Student: Which surface does this nanobody cover on its target, an archaeal HicA family toxin of a type II toxin-antitoxin system?

Target: MKIRKIRSALNSKGFERTEGSKHEIYSMRVDGRVAVSTVLSRGSSRRETGKKLISKMAKQLQMSNQQFIDYIDCAYTFEEYYHFIKENYVHE

Starting nanobody: EVQLVESGGGLVQTGGSLRLSCTASGSISSFFFIGWYRQVPGTQYELVAGIFSGGLTYYEDSVKGRFTISRDNAKNTLYLQMNSLKPEDTGMYYCAGIRRRAPGMSWGQGTQVTVSS

Predicted starting complex, target first:
């Protein structure tokens, strides 16, 4: 899975990105509060967007590896993920 | 609003160690993510290490195994233990983070780290 695809999906599917750093932090807000975030390096857009990066980002986003892949591929929707996070964030 | 104040920077020889501290004026637990950034002159800021609210840590590959991030919520302080320092670690180090209920990032004023050969 290419870094460009990950960045494109996060930018279009409910995440806000920090600016001015080689490392982007993507955050999703629920009810005005940051509920999840993930770190993505611009300099790591090389060929090794493999299992290690997917596992790191999925863990940060409270997703399984397959859920993360499906989110980027638009099979796991923003609506599904947002409702999951909202329910779990409120209980924490 | 929360103010962040860094300390512990200085001049050290290659292979040496430094410990950076970042004290928050309010509760450090108000940050969803807080970490250490560094700026190499003429370049963008680089995230070196960070801690998410649940305790999960992040390290940039070039510092993994040499740097250790930690926090003490009782003292409202974030730490960066830097071991086996190299000249390429030279830069201005900033404590910064994303607060749960406020937009944007909160930044400290920075502390200089200089590693001589």
């Amino acid at each position: 899975m290419k870094i460009r695809k990950i960045r494109s999906a996060l930018n279009s599917k409910g995440f806000e990105r920090t600016e001015g750093s080689k490392h982007e932090i993507y955050s999703m807000r629920v009810d005005g509060r940051v509920a999840v975030s993930t770190v993505l390096s611009r300099g790591s857009s090389r060929r090794e967007t493999g299992k290690k990066l997917i596992s790191k980002m999925a863990k940060q986003l409270q997703m399984s590896n397959q859920q993360f892949i499906d989110y980027i591929d638009c099979a796991y929707t923003f609506e599904e993920y947002y409702h999951f996070i909202k329910e779990n964030y409120v209980h924490e | 609003e929360v103010q962040l104040v860094e300390s512990g920077g200085g001049l050290v020889q290659t292979g040496g160690s430094l410990r950076l501290s970042c004290t928050a004026s309010g509760s450090i637990s108000s940050f969803f993510f807080i970490g250490w950034y560094r700026q190499v002159p003429g370049t963008q800021y680089e995230l070196v290490a960070g801690i998410f609210s649940g305790g999960l840590t992040y390290y940039e590959d070039s510092v993994k195994g040499r740097f250790t991030i930690s926090r003490d919520n009782a003292k409202n302080t974030l730490y960066l233990q830097m071991n086996s320092l190299k000249p390429e670690d030279t830069g201005m180090y900033y404590c910064a983070g994303i607060r749960r209920r406020a937009p944007g990032m909160s930044w400290g004023q920075g502390t200089q780290v200089t590693v001589s050969s």

Tutor: It lies across the strands carrying target H23, I25 and R33 to V39, reaching a loop at S21 and a helix at K59 and Q60. Numbering is sequential along each chain, without an antibody scheme. All structures and outcomes here are computed, so experiments might show something different.

Student: What does Y58R in CDR2 do?

Tutor: It ranks far lower. The tyrosine hydrogen-bonds to target H23 and rests against H23 and V39. With arginine, the model finds no reliable pose, perhaps because a flexible, charged chain replaces that flat ring poorly.

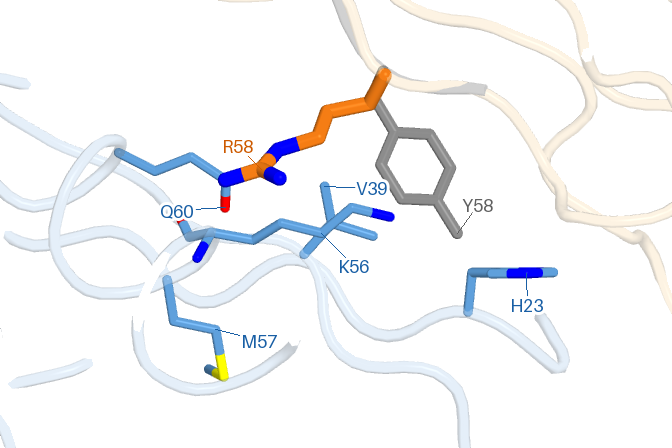
Y58R near target H23 and V39, with the old side chain gray, the new one orange and target residues blue. Only one of the repeated predictions is pictured each time, with dashes for its possible hydrogen bonds; only those that persist from model to model count as bonds in the text.

Student: What about F32Q in CDR1 with R101Y in CDR3?

Tutor: Predicted affinity rises, and both edits carry forward. Binder F32 lay along target V34 to S37; glutamine touches V34 and hydrogen-bonds to the A35 backbone. Binder R101 sat beside the equally positive target R33, whereas tyrosine fits against G32 and R33 without that repulsion. Either edit could be responsible.

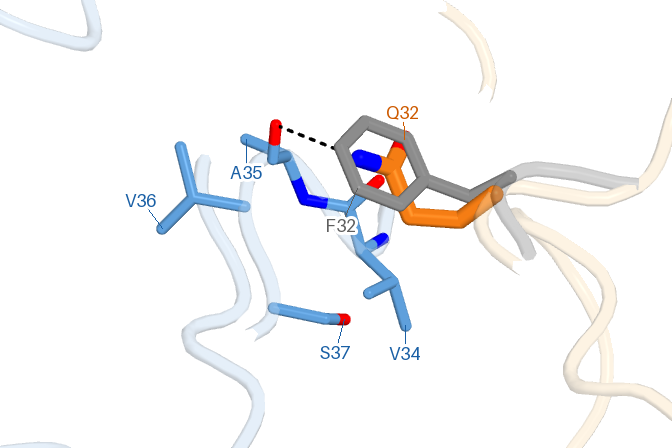
F32Q beside target V34, A35, V36 and S37.

Student: And F52L in CDR2?

Tutor: This mutant falls far behind the best design so far in the prediction. The phenylalanine presses on target S37 and Q60, and leucine leaves the docking uncertain. A smaller greasy side chain may cover too little here.

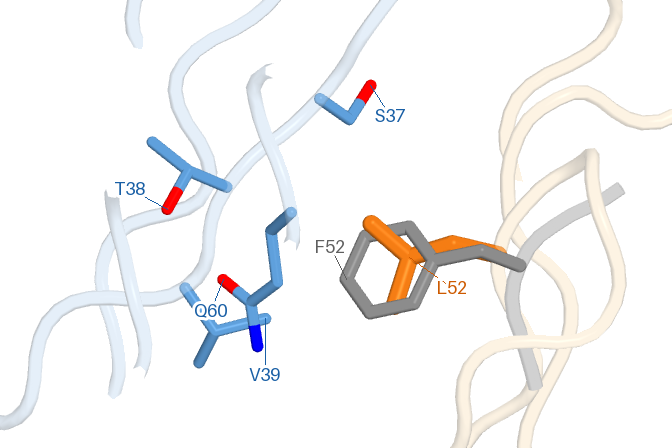
F52L near target S37 and Q60.

Student: How does F52Y fare with I98V in CDR3?

Tutor: The pair is predicted to be very harmful. Tyrosine adds a hydroxyl to the ring facing target S37 and Q60, while valine shortens a side chain touching target T18, I25 and V34. No trustworthy complex emerges to show which matters.

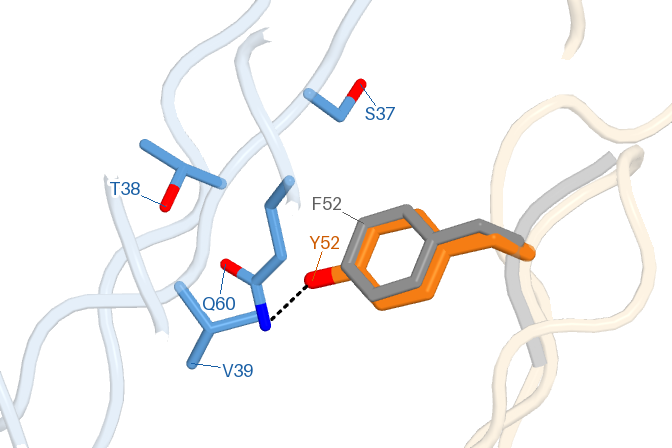
F52Y by target S37, V39 and Q60.

Student: What happens with Y58I?

Tutor: Predicted affinity falls sharply, and the binder's placement becomes unclear. Isoleucine is hydrophobic, but has neither the ring that meets target V39 nor a group to hydrogen-bond with H23. Greasiness alone seems insufficient.

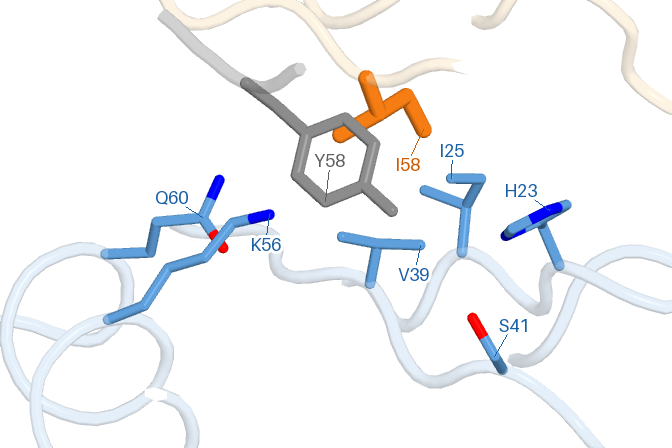
Y58I near target H23 and V39.

Student: And F52G with R100Q in CDR3?

Tutor: They rank much lower, with no dependable pose. Glycine removes the whole side chain facing target S37 and Q60. Binder R100 leans on target R33 and bonds through its backbone to R29 and V34. Glutamine could keep those backbone bonds, so I suspect the missing ring, though neither edit is isolated.

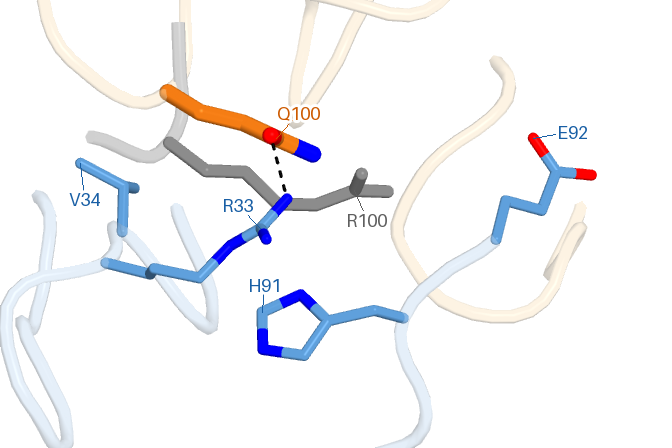
R100Q near target R33 and V34.

Student: What of F33L in CDR1 with F52N?

Tutor: Binding is predicted to be far weaker. Two rings go at once, one covering target I25 and V39, the other S37 and Q60. The model cannot settle on an arrangement, possibly because the smaller replacements leave gaps.

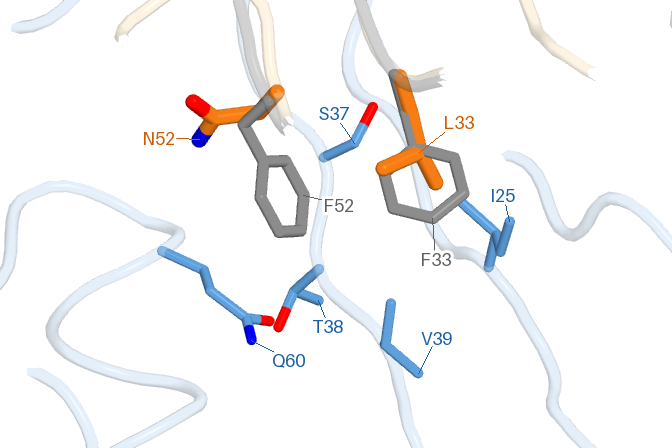
F33L and F52N around target I25, S37, V39 and Q60.

Student: Suppose the edits are F33W and Y58Q?

Tutor: That mutant comes out far behind in the prediction. Tryptophan adds bulk over target I25 and V39. Glutamine can hydrogen-bond but lacks the ring that sat by target H23 and V39. Without a credible pose, their effects cannot be separated.

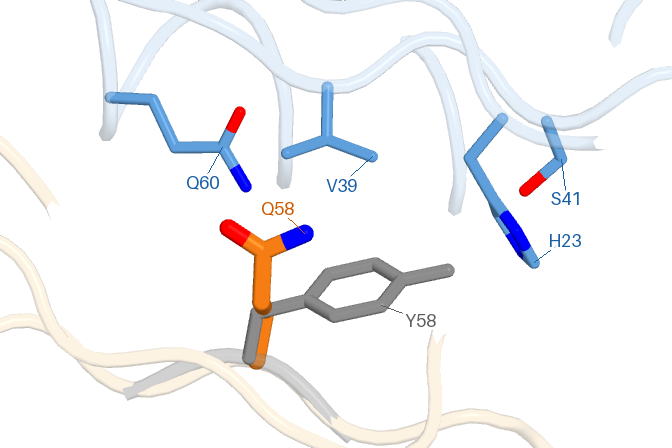
Y58Q beside target H23 and V39.

Student: How about F52H and S53D, both in CDR2?

Tutor: Predicted affinity drops steeply, and the docking is unresolved. Histidine offers target S37 and Q60 a smaller, more polar ring. Binder S53 only grazes target V90 and E92, but aspartate there might be repelled by E92.

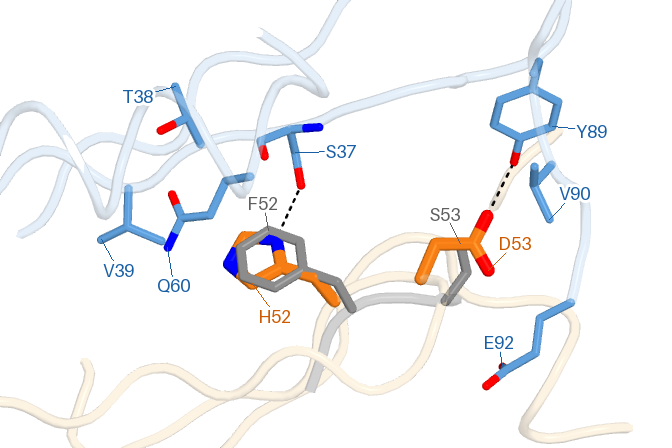
F52H and S53D with target S37, Q60, V90 and E92.

Student: What does R99D in CDR3 do?

Tutor: It is predicted to be helpful and joins the best design so far. Both side chains merely brush target V34, and some interactions disappear, including a salt bridge from binder D61 to target K56. The contacts don't explain the gain. Reversing the charge might suit this lysine- and arginine-rich target.

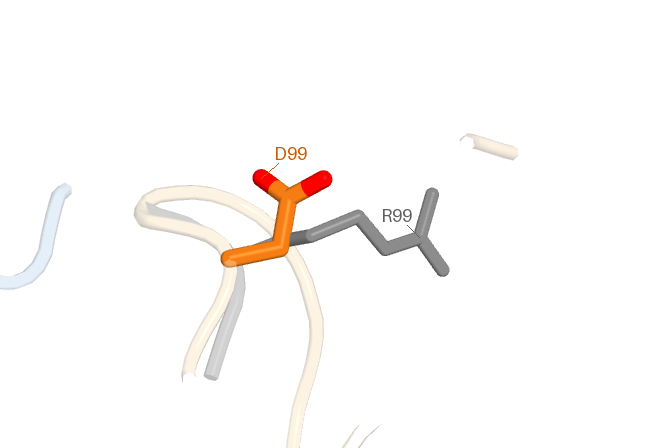
R99D, with no target residue close enough to draw.

Student: And F52R with L56Y in CDR2?

Tutor: Together they rank far lower and yield no convincing complex. Arginine puts a charge where the ring now meets target S37, T38 and Q60. Tyrosine enlarges a leucine lying against the target helix at K59 and Q60. Either might spoil the fit.

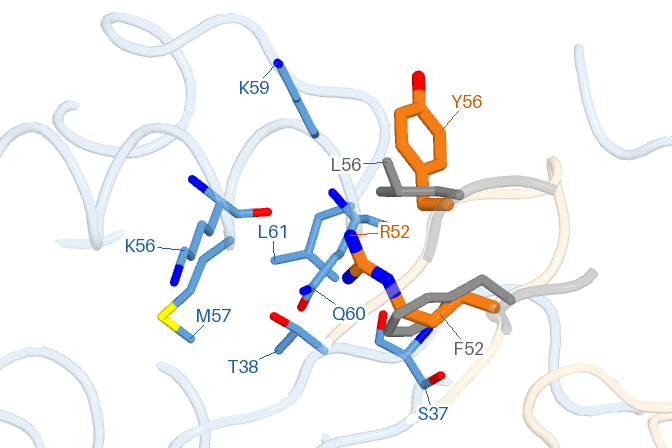
F52R and L56Y near target S37, T38, K59 and Q60.

Student: What about F33W with R100L?

Tutor: The mutant is predicted to bind more weakly. Tryptophan still covers target I25 and V39. Leucine keeps the backbone bonds to target R29 and V34, but loses the arginine's salt bridge to E92. Binder L47 also loses its backbone bond to target H23, so several causes are possible.

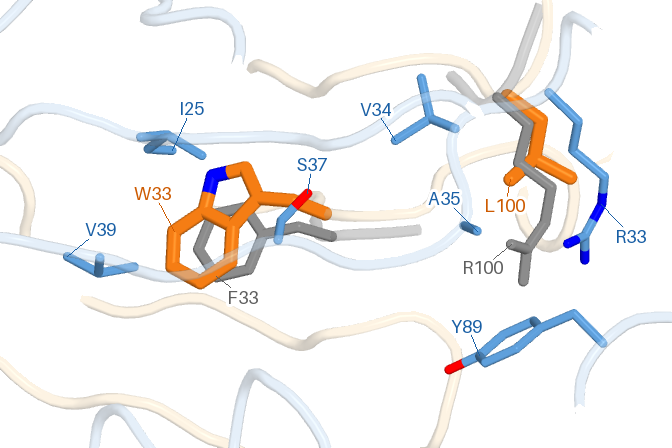
F33W and R100L with target I25, R33, V34 and V39.

Student: How do Y58F and I98T fare?

Tutor: They are predicted to be very harmful, leaving the pose in doubt. Phenylalanine keeps the ring but drops the hydroxyl that bonds to target H23. Threonine puts a smaller, polar group by target I25 and V34. The hydroxyl may matter, but this pair cannot establish that.

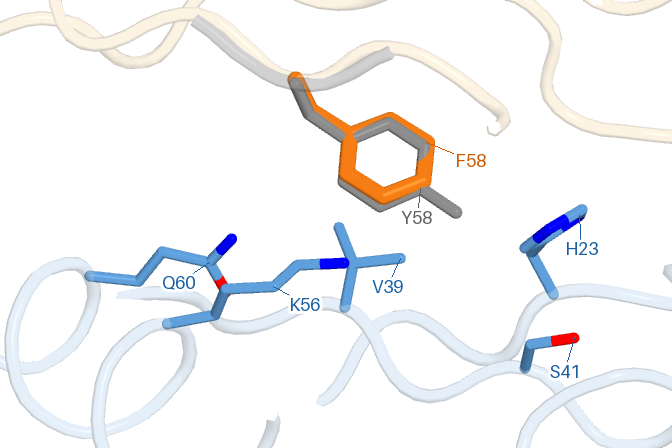
Y58F near target H23 and V39.

Student: And F52Y with Y101A?

Tutor: Predicted affinity falls a long way, with no reliable placement. Alanine gives up the tyrosine's packing and hydrogen bond with target R33. The added hydroxyl at binder position 52 may fit poorly by target S37, T38 and Q60, but again it has a companion edit.

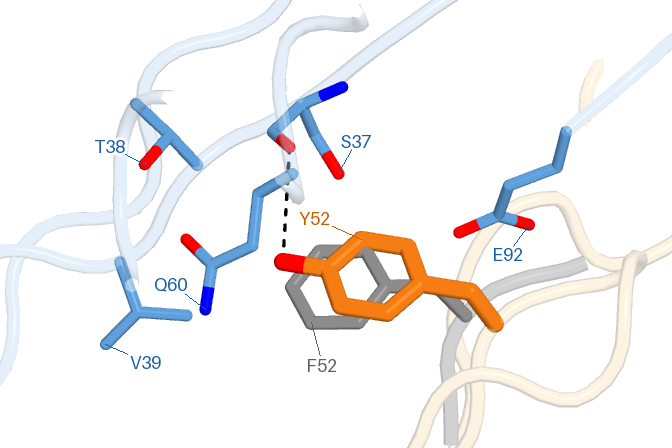
F52Y near target S37, T38 and Q60.

Student: What does F52L do now that R99D is present?

Tutor: It ranks lower, though less drastically than before. Leucine reaches target S37 and Q60 but not T38, and binder F33 loses touch with target V39. That suggests leucine underfills the site.

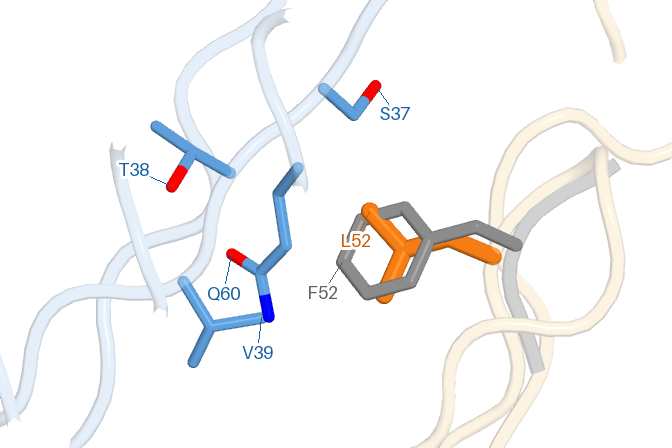
F52L beside target S37, T38 and Q60.

Student: What about S29R in CDR1 with F52W?

Tutor: This mutant is predicted to bind more tightly, and both edits are kept. Tryptophan gives up target T38 but hydrogen-bonds to the side chain and backbone of S37, and packs against V39 and Q60. The binder's serine only skimmed target E92, and its replacement makes no lasting contact. Tryptophan is the likelier cause, though it is never tested alone.

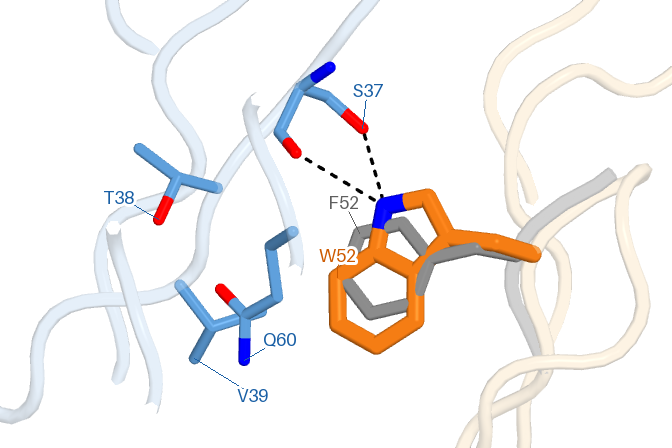
F52W with target S37, T38, V39 and Q60.

Student: And R100Q with Y101L?

Tutor: They come out behind in the prediction. Glutamine retains backbone bonds to target R29 and V34 and a hydrogen bond to Y89, but loses the packing on R33 and a second bond to V34. Leucine touches target R33 without the tyrosine's hydrogen bond. Those losses may outweigh removing the repulsion between binder R100 and target R33.

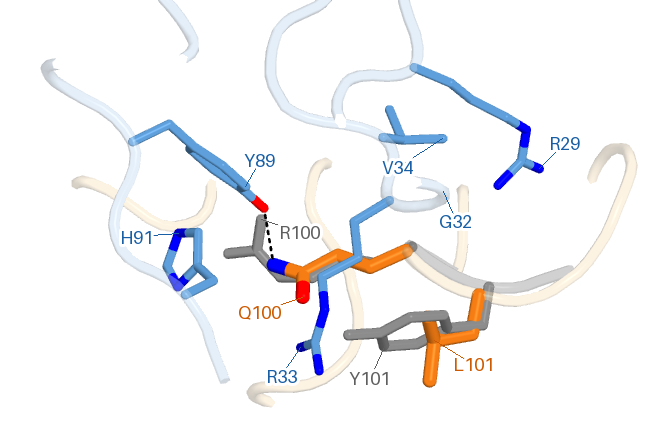
R100Q and Y101L near target R29, R33, V34 and Y89.

Student: How does L56K with Y58N do?

Tutor: It ranks much lower, and the model cannot place it with confidence. Lysine brings positive charge to a spot touching target K59, while asparagine removes the ring beside target H23 and V39. Both could contribute.

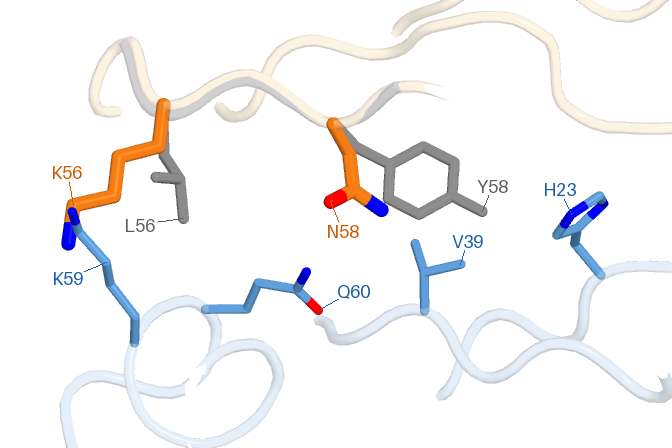
L56K and Y58N near target H23, V39, K59 and Q60.

Student: Which design is best overall?

Tutor: The one carrying S29R, F32Q, F52W, R99D and R101Y. It ranks far higher than the start, and its interface is predicted with confidence.

Its sequence: EVQLVESGGGLVQTGGSLRLSCTASGSIRSFQFIGWYRQVPGTQYELVAGIWSGGLTYYEDSVKGRFTISRDNAKNTLYLQMNSLKPEDTGMYYCAGIDRYAPGMSWGQGTQVTVSS

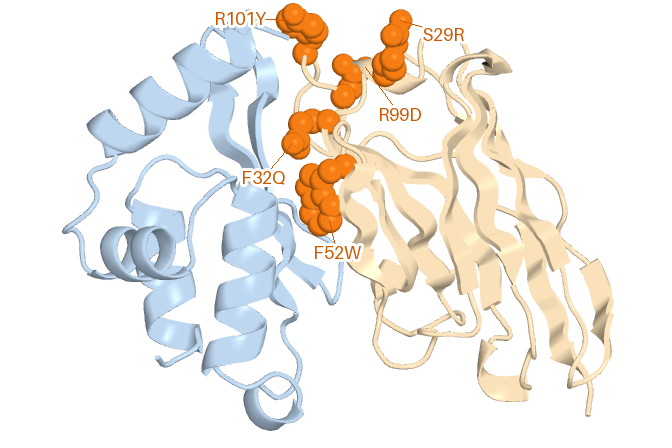
The final complex, with the target pale blue, the binder pale orange and side chains that differ from the start as orange spheres.

Student: So what does this target want from a binder?

Tutor: The predictions favor large aromatic side chains in CDR2: W52 bonding to target S37, and Y58 bonding to target H23, both against V39. They also favor keeping binder F33 and I98 over target I25, and L56 against the helix, although these only changed alongside other positions.

Around target R33 to S37, the preferred design offers hydrogen-bonding side chains at Q32, R100 and Y101, with aspartate preferred to arginine at binder position 99. Backbone bonds hold both ends of the site, from framework Y45 and L47 to target S21 through H23, and from CDR3 to target R29 and V34.

The predictions argue most against replacing Y58 or shrinking binder position 52. More tentatively, they discourage new positive charge near target K59 and giving up side-chain contacts with target R33.